Side-chain substitutions in a minibinder against an AbiEii/AbiGii toxin family protein

The target was a nucleotidyl transferase of the AbiEii/AbiGii toxin family from Ilumatobacter sp.

Target sequence: MPFELGHDEIGSTKQHDLRIAHDIVTMFESIGLPEPQPIPLLTVEHQIAQKLHACTSVHPRTGNNDRAHDLVDLQILELEEPIDKTAVAEIATRLFRARNAYTWPPVVISHPSWPTIYAEAADGLDVLTDIEDAVAWTNNFITSLTTD

Starting binder sequence: DFYELIKKFEKFVKEILKLLEELKKEGKISETEYKDIKEKIKIAKKIVYEAVGFDEDTGEIDENYEYDSYADDFAWMILFYLLFYLESLKKQN

Here is the predicted structure of the unmutated complex.
């Protein structure tokens, strides 16, 4: 079986997890923290719902989307722990409705920038390497959130 | 287009603030927590308005502004998580 040589697969997953956590911390700091007040923790289900919205939205003027890296993040999040798919679907339904993305579930489509963005984001990680496979995987993941 | 997004956003913020006031009235959040959440909502509003180029004083959107989808998504993520958090407090006895 082809596995990474000279590269700890757990270490690769830990490195991506640290990047996600760092991004979240950076985002909170950008809103004028530190404060002595509590900051709500983001759950995996909220992160998944937000990323599904981000990678399926379009710029209101240009129609572009540059969020192909969220497909990498979704694959990693799905692998980390069991996900409460009912909770994800509930959060995503409300999120899409609130943000004027009133059609849940969405369909992920590729955009012109995505092959380059995805290849860079996926490099060195244990995720699908081809953007078309990642799009298909993400659409199957969305389907799994809507079936019962 | 952007004006409709702002309308939806303001409706969403109003719903969160209403729930926050109800929780304070019911004694389910401390004065410190109330002030913290209210300030975070205020900051998130400013981030969304800046992300779309909306001037709160004039009520107009700058047509030449470059939409910042990452800032917009960040602010919405914070607000949506706060909504779920407040709803969870509402269900507690």
């Amino acid at each position: 079986m082809p596995f990474e040589l000279g590269h700890d697969e757990i270490g690769s997953t830990k490195q991506h997890d640290l990047r996600i956590a760092h991004d979240i911390v950076t985002m909170f700091e950008s809103i004028g923290l530190p404060e002595p007040q509590p900051i709500p923790l983001l759950t995996v289900e909220h992160q998944i719902a937000q990323k599904l919205h981000a990678c399926t939205s379009v710029h209101p003027r240009t129609g572009n989307n540059d969020r192909a890296h969220d497909l990498v993040d979704l694959q990693i999040l799905e692998l980390e722990e069991p996900i409460d798919k009912t909770a994800v679907a509930e959060i995503a339904t409300r999120l899409f409705r609130a943000r004027n993305a009133y059609t849940w579930p969405p369909v992920v489509i590729s955009h012109p920038s995505w092959p380059t963005i995805y290849a860079e984001a996926a490099d060195g990680l244990d995720v699908l390497t081809d953007i078309e496979d990642a799009v298909a995987w993400t659409n199957n993941f969305i389907t799994s959130l809507t079936t019962d | 287009d952007f004006y409709e997004l702002i309308k939806k956003f303001e409706k969403f913020v109003k719903e969160i603030l209403k729930l926050l006031e109800e929780l304070k009235k019911e004694g389910k959040i401390s004065e410190t927590e109330y002030k913290d959440i209210k300030e975070k909502i205020k900051i998130a509003k400013k981030i969304v308005y800046e992300a779309v180029g909306f001037d709160e004083d004039t009520g107009e959107i700058d047509e030449n502004y470059e939409y910042d989808s990452y800032a917009d998504d960040f602010a919405w993520m914070i607000l949506f998580y706060l909504l779920f958090y407040l709803e969870s407090l509402k269900k507690q006895n």

All structures and binding effects described here were predicted by computation, and none was measured.

1. The double substitution I61→Y and E87→F amounted to a large predicted downgrade in binding from the starting design, the first incumbent. Binder I61, in a loop, had only grazed target R61, whereas E87, on helix 3, had formed a salt bridge with target R94. The variant could not be placed on the target with confidence. Phenylalanine cannot pair with arginine's charge as glutamate does, a plausible cause, although the tyrosine may also have contributed.

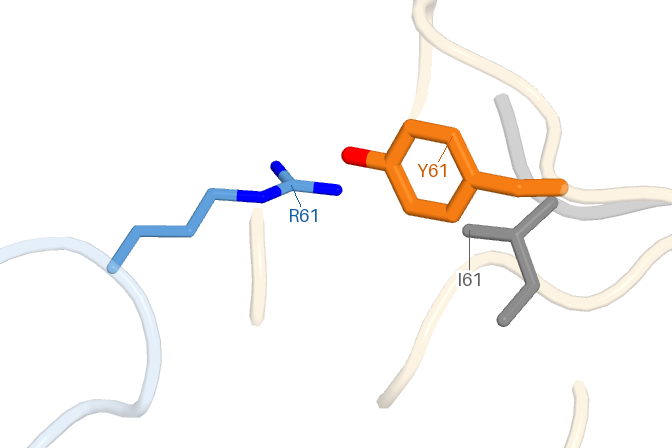
I61→Y near target R61, with the variant laid onto the earlier pose; in the close-ups, the old side chain is gray, the new one orange and target residues blue. These views use one predicted model apiece and draw its polar contacts as dashes; the discussion ignores those that don't recur across predictions.

2. D1→N with D73→V was expected to lower affinity sharply. The binder's terminal D1 had little contact with target P60, but D73, on helix 3, had made salt bridges to target R67 and R99. No reliable pose emerged. Valine, which cannot hydrogen bond through its side chain, may have suited this polar site poorly, but it was not tested alone.

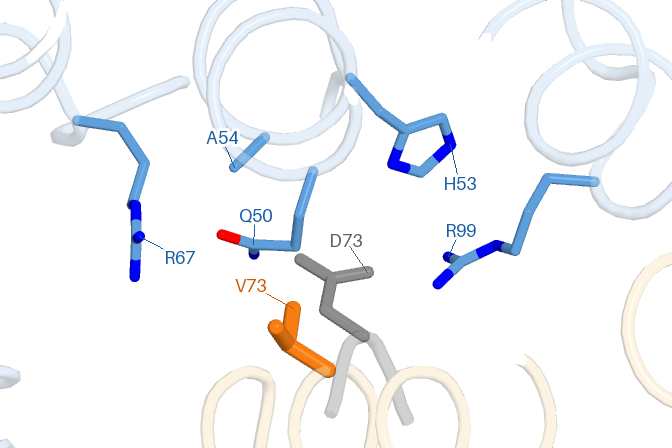
D73→V among target Q50, A54, R67 and R99.

3. The variant carrying F74→Y and F80→M, modelled against the target, showed a gain in affinity and became the incumbent. On binder helix 3, F74 had packed against target M27, while Y74 lay against I20, I24 and L42. M80 kept the phenylalanine's contacts with target R94 and L95 but not I91. Either the repositioned ring or the more flexible methionine could have improved the fit.

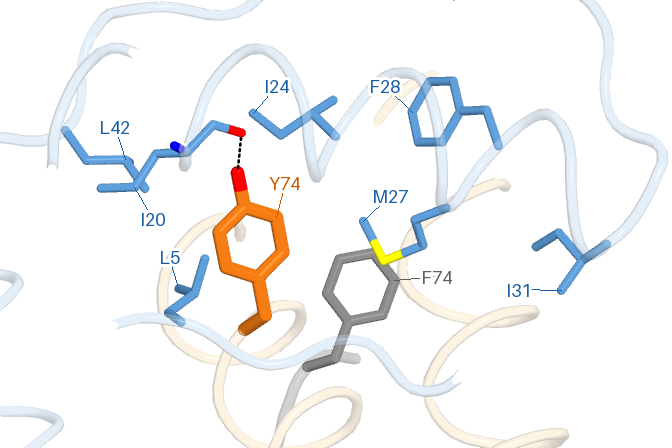
F74→Y with target I20, I24, M27 and L42.

4. In the modelled complex, K40→N was an affinity-neutral change and was not kept. This lysine on binder helix 2 had hydrogen bonded to the backbone of target P38 and packed on P40. The shorter asparagine only brushed P38 and I39, and binder Y74 lost its contact with target I20. These interactions apparently contributed little.

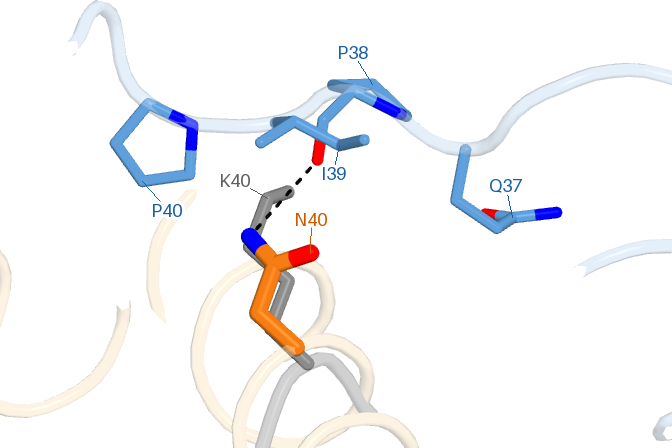
K40→N beside target P38, I39 and P40.

5. Relative to the incumbent, K40→R with F84→L gave a poorer predicted binder. The pose shifted, and R40 exchanged the lysine's contacts for packing on target F28, I31, L33 and P36. On binder helix 3, F84 had covered target H46, E90, I91 and R94, whereas leucine reached only H46. Binder M77 also parted from target Q47. The smaller side chain at 84 was a likely liability, though its effect could not be separated from the arginine's.

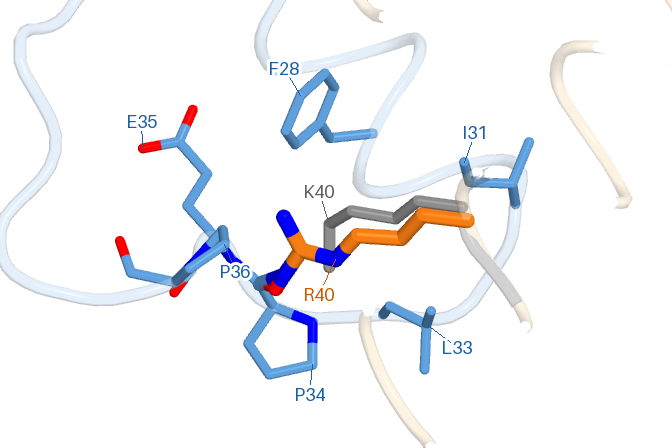
K40→R near target F28, I31, L33 and P36, with the old binder laid onto the new pose.

6. Applied to the incumbent, D73→S was predicted to benefit binding, and it was carried forward. Serine gave up the aspartate's salt bridges to target R67 and R99, but kept the packing and hydrogen bond with Q50 and formed a hydrogen bond to R67. Nearby, binder S69 gained a backbone hydrogen bond to R67. Taken with the valine variant, this suggested that position 73 favored a small polar group and did not require a charge.

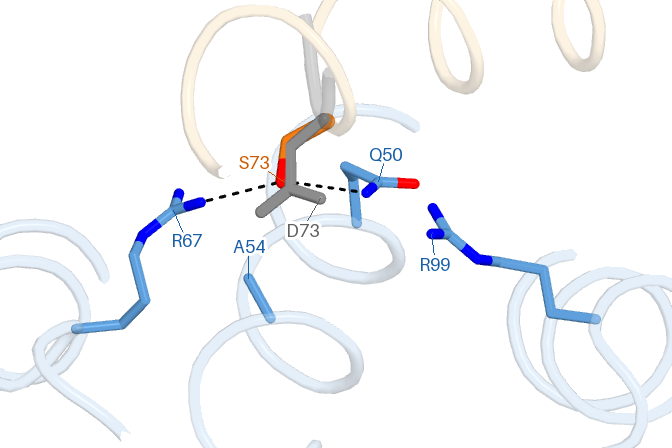
D73→S among target Q50, A54, R67 and R99.

7. M77→I represented a large downgrade in computed binding. From binder helix 3, methionine had reached target L42, H46, Q47 and Q50, while isoleucine retained only H46 and Q50. The hydrogen bonds to target R67 from binder S73 and the S69 backbone also disappeared. Isoleucine is shorter and branches close to the backbone, so it probably both underfilled the site and disturbed the seating of the helix.

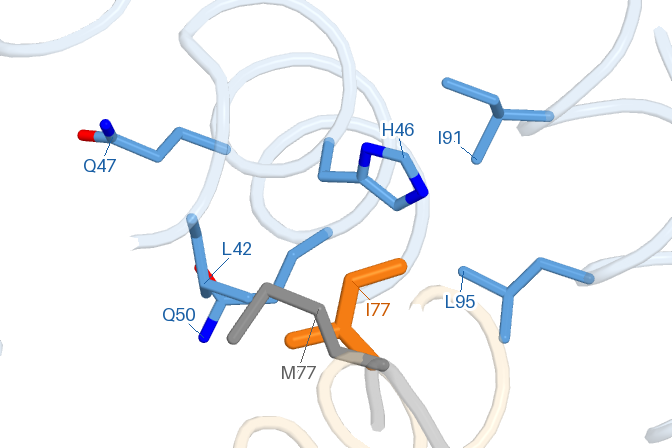
M77→I with target L42, H46, Q47 and Q50.

8. S69→H in the binder was expected to reduce affinity greatly. Near the start of helix 3, serine had hydrogen bonded to target R67 through both backbone and side chain. Histidine instead packed on target A54, and binder S73 lost its own bond to R67, while Y74 lost contact with target I24. The bulky ring seemed incompatible with the close polar network around the arginine.

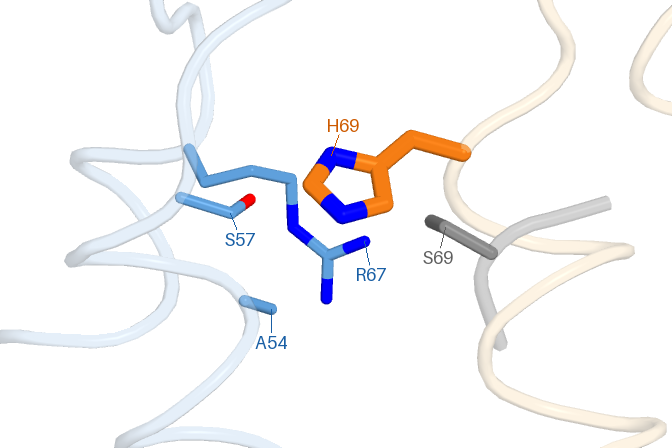
S69→H near target A54, S57 and R67.

9. Modelled against the target, the E87→D variant showed a loss in affinity. Binder E87 had formed a salt bridge with target R94, but aspartate made no lasting contact. The charge was unchanged and the side chain was shorter by a methylene group, which implied that reach mattered as well as charge.

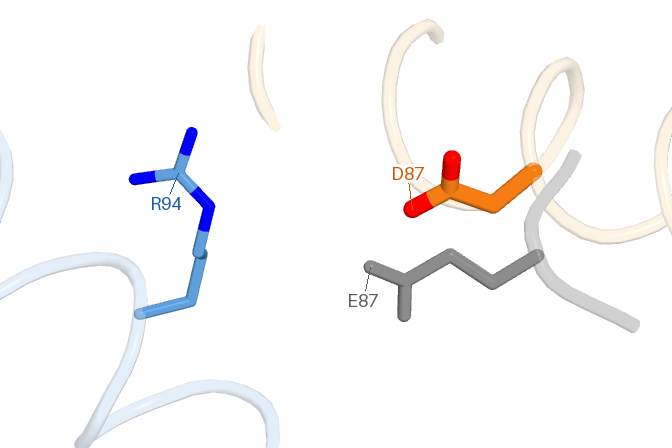
E87→D opposite target R94.

10. For the binder in complex with the target, K8→N with Y70→E was predicted to enhance affinity, and this variant became the incumbent. On helix 1, N8 replaced the lysine's packing on target N100 with a hydrogen bond to the backbone of R99. On helix 3, E70 still packed on target R67 and added a salt bridge to it and a hydrogen bond to target H69. As the pose shifted, binder W76 gained target L95, while binder S73, Y74 and M77 lost, respectively, the hydrogen bond to target Q50 and the packing on I24 and L42. Adding an acid and removing a base near target arginines made electrostatic sense, but neither substitution could be credited alone.

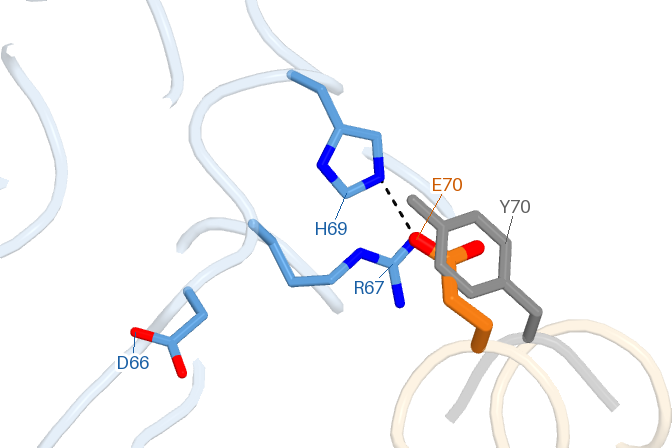
Y70→E beside target D66, R67 and H69.

11. Compared with the incumbent, F2→L with Y74→F gave an equivalent predicted binder and was not adopted. On binder helix 1, F2 had spanned target H59, P60 and R61, whereas leucine met only P60. Y74 by then had no persistent target contact, and restoring phenylalanine brought packing on target I24 and M27. The pose shifted, and binder E70 stopped packing on target R67. Gains and losses may have cancelled.

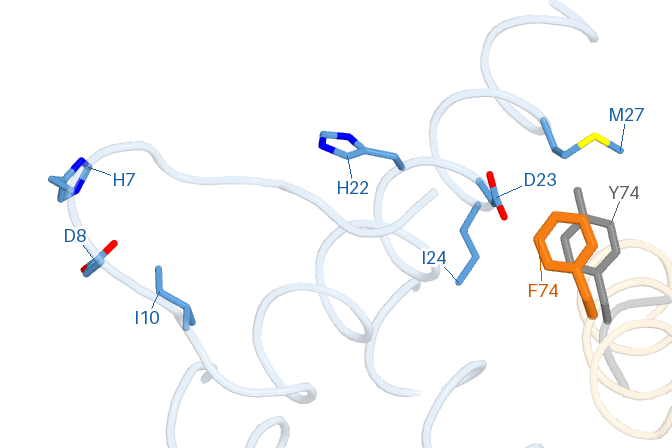
Y74→F near target I24 and M27.

12. F12→R was predicted to be detrimental to binding. Both side chains packed on target A98 from binder helix 1, but the pose shifted. Binder E70 lost its packing on target R67, while K46 and I47 on helix 2 met target L33 and Y74 regained I24. These contacts did not clearly explain the result, although a positive charge may have been unwelcome so near target R99.

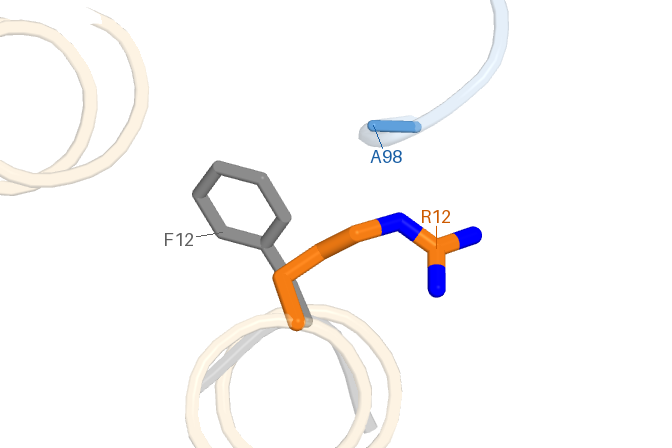
F12→R at target A98, with the old binder laid onto the new pose.

13. Together, M80→S and Y81→E amounted to a predicted downgrade in binding, and the binder adopted a different pose. Serine kept the methionine's contact with target R94 but lost L95. Binder Y81 had packed on target L41 and H46, whereas glutamate packed on H46 and I91 and formed a salt bridge with R94. The new ion pair apparently did not repay the loss of nonpolar surface from helix 3.

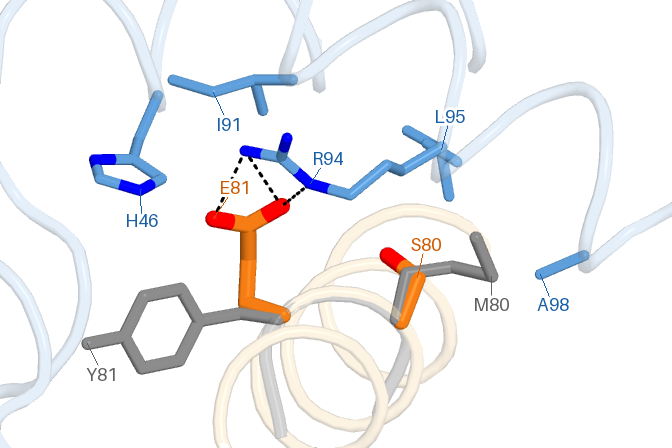
M80→S and Y81→E near target H46, I91, R94 and L95, with the old binder laid onto the new pose.

14. L5→M with L83→I was expected to leave affinity essentially intact, and the incumbent stayed. Despite a shift in pose, binder residue 5 on helix 1 still packed on target P60, and residue 83 on helix 3 still made only glancing contact with target R94. Both sites seemed to tolerate an exchange of similar hydrophobic residues.

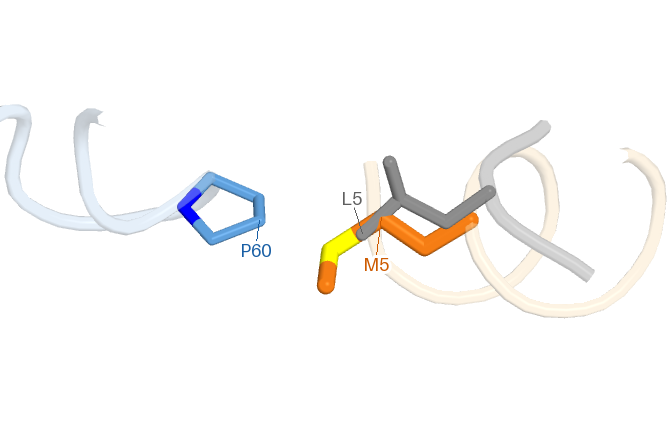
L5→M against target P60.

15. Variant I43→M, modelled against the target, showed no appreciable change in affinity and was set aside. The isoleucine on binder helix 2 had no consistent target contact, while the longer methionine reached target I31. In the shifted pose, binder Y81 also met target P36, and L82 met L33. Extra packing along this flank evidently offered little net benefit.

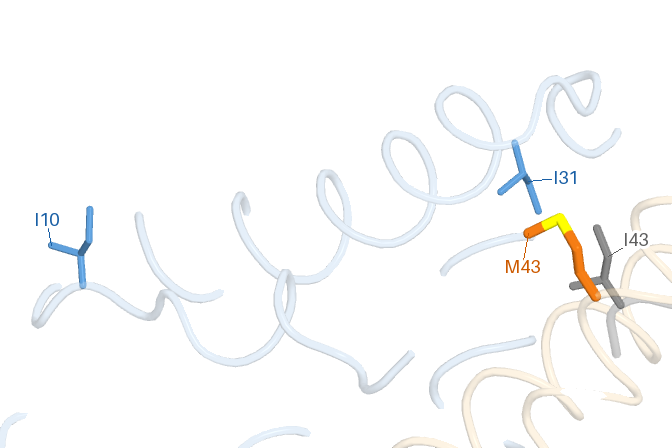
I43→M with target I10 and I31.

16. The pair M80→Q and E87→R was predicted to reduce affinity severely. Binder M80 had packed on target R94 and L95, and E87 had paired with R94, but no dependable pose was found for the variant. Glutamine put a polar amide at a nonpolar contact, and arginine set a positive charge opposite another. Either could have been responsible, although the charge reversal agreed with the other unfavorable variants at 87.

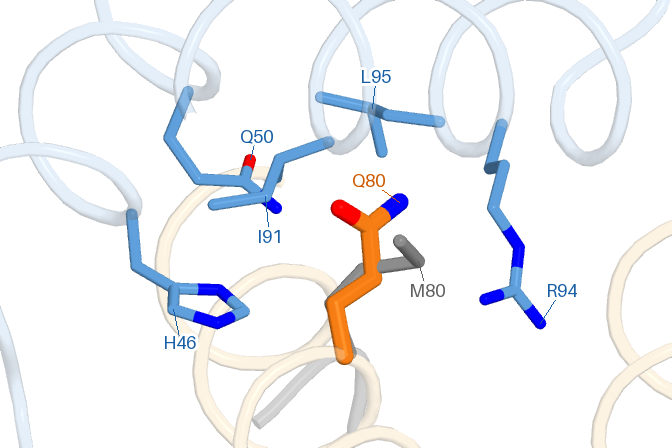
M80→Q among target H46, I91, R94 and L95, with the variant laid onto the earlier pose.

17. Relative to the incumbent, F84→E made a much poorer predicted binder. Glutamate packed on and hydrogen bonded to target H46 but abandoned the ring's contacts with E90, I91 and R94. The pose shifted, and binder W76 lost target L95. As with the leucine variant, coverage had shrunk to H46, suggesting a need for a broad aromatic surface. Repulsion from target E90 may have added to the cost.

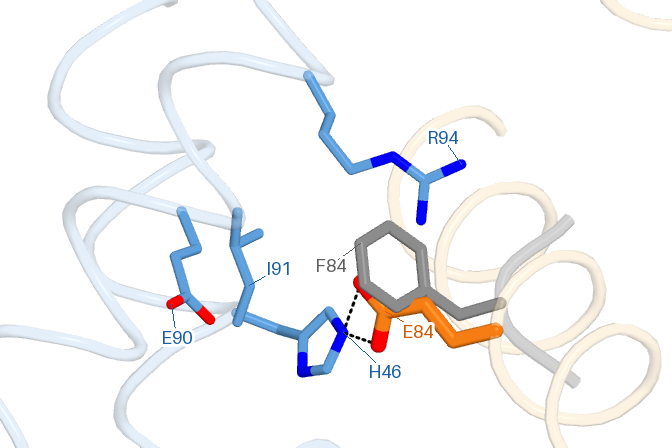
F84→E among target H46, E90, I91 and R94.

18. Applied together, D72→M and L83→A were predicted to be highly detrimental to binding. On binder helix 3, D72 had formed a salt bridge with target R99, which methionine scarcely touched. Residue 83 remained marginal to target R94. The pose shifted, with binder M77 losing target H46 and Y81 gaining L42. The broken salt bridge was the more evident explanation, but an effect of the smaller alanine could not be excluded.

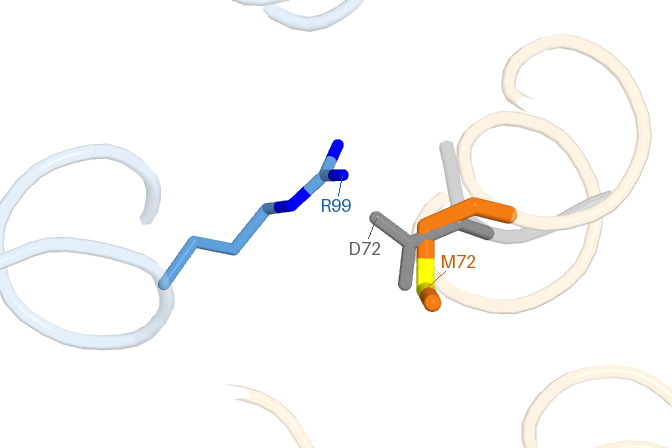
D72→M opposite target R99.

The best design overall was variant 10, which carried K8→N, Y70→E, D73→S, F74→Y and F80→M. It was predicted to bind far better than the starting design, through a confidently modelled interface.

Final binder sequence: DFYELIKNFEKFVKEILKLLEELKKEGKISETEYKDIKEKIKIAKKIVYEAVGFDEDTGEIDENYEYDSEADSYAWMILMYLLFYLESLKKQN

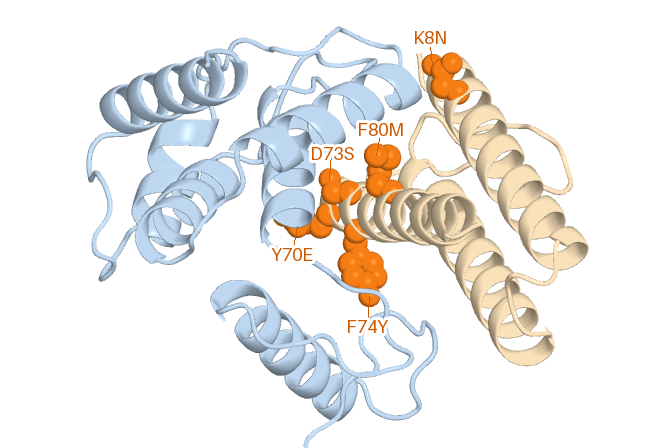
The final complex, with the target in pale blue, the binder in pale orange and side chains that differ from the start as orange spheres.

The predictions favored an interface carried by binder helix 3, with a nonpolar middle and polar ends. In the middle, they favored long, unbranched M77 against target H46, Q47 and Q50, and aromatic F84 across H46, E90, I91 and R94. The best design supported these with W76 on target L95, A98 and R99, M80 on R94 and L95, and Y81 on L41 and H46. From helix 1, uncharged F12 packed on target A98 and N8 bonded to the R99 backbone.

At the polar ends, the models favored partners matched to the target's arginines: small, hydrogen-bonding serines at binder 69 and 73 for R67, and a full-length glutamate at 87 for R94. E70 facing target R67 and D72 facing R99 also appeared useful, though both were tested only in double substitutions. The predictions argued against bulk at binder 69, branching at 77, positive charge at 12, less hydrophobic residues at 80 and 81 together, loss of the ring at 84, and shortening or removing the acid at 87. Added contacts from helix 2 brought no predicted gain.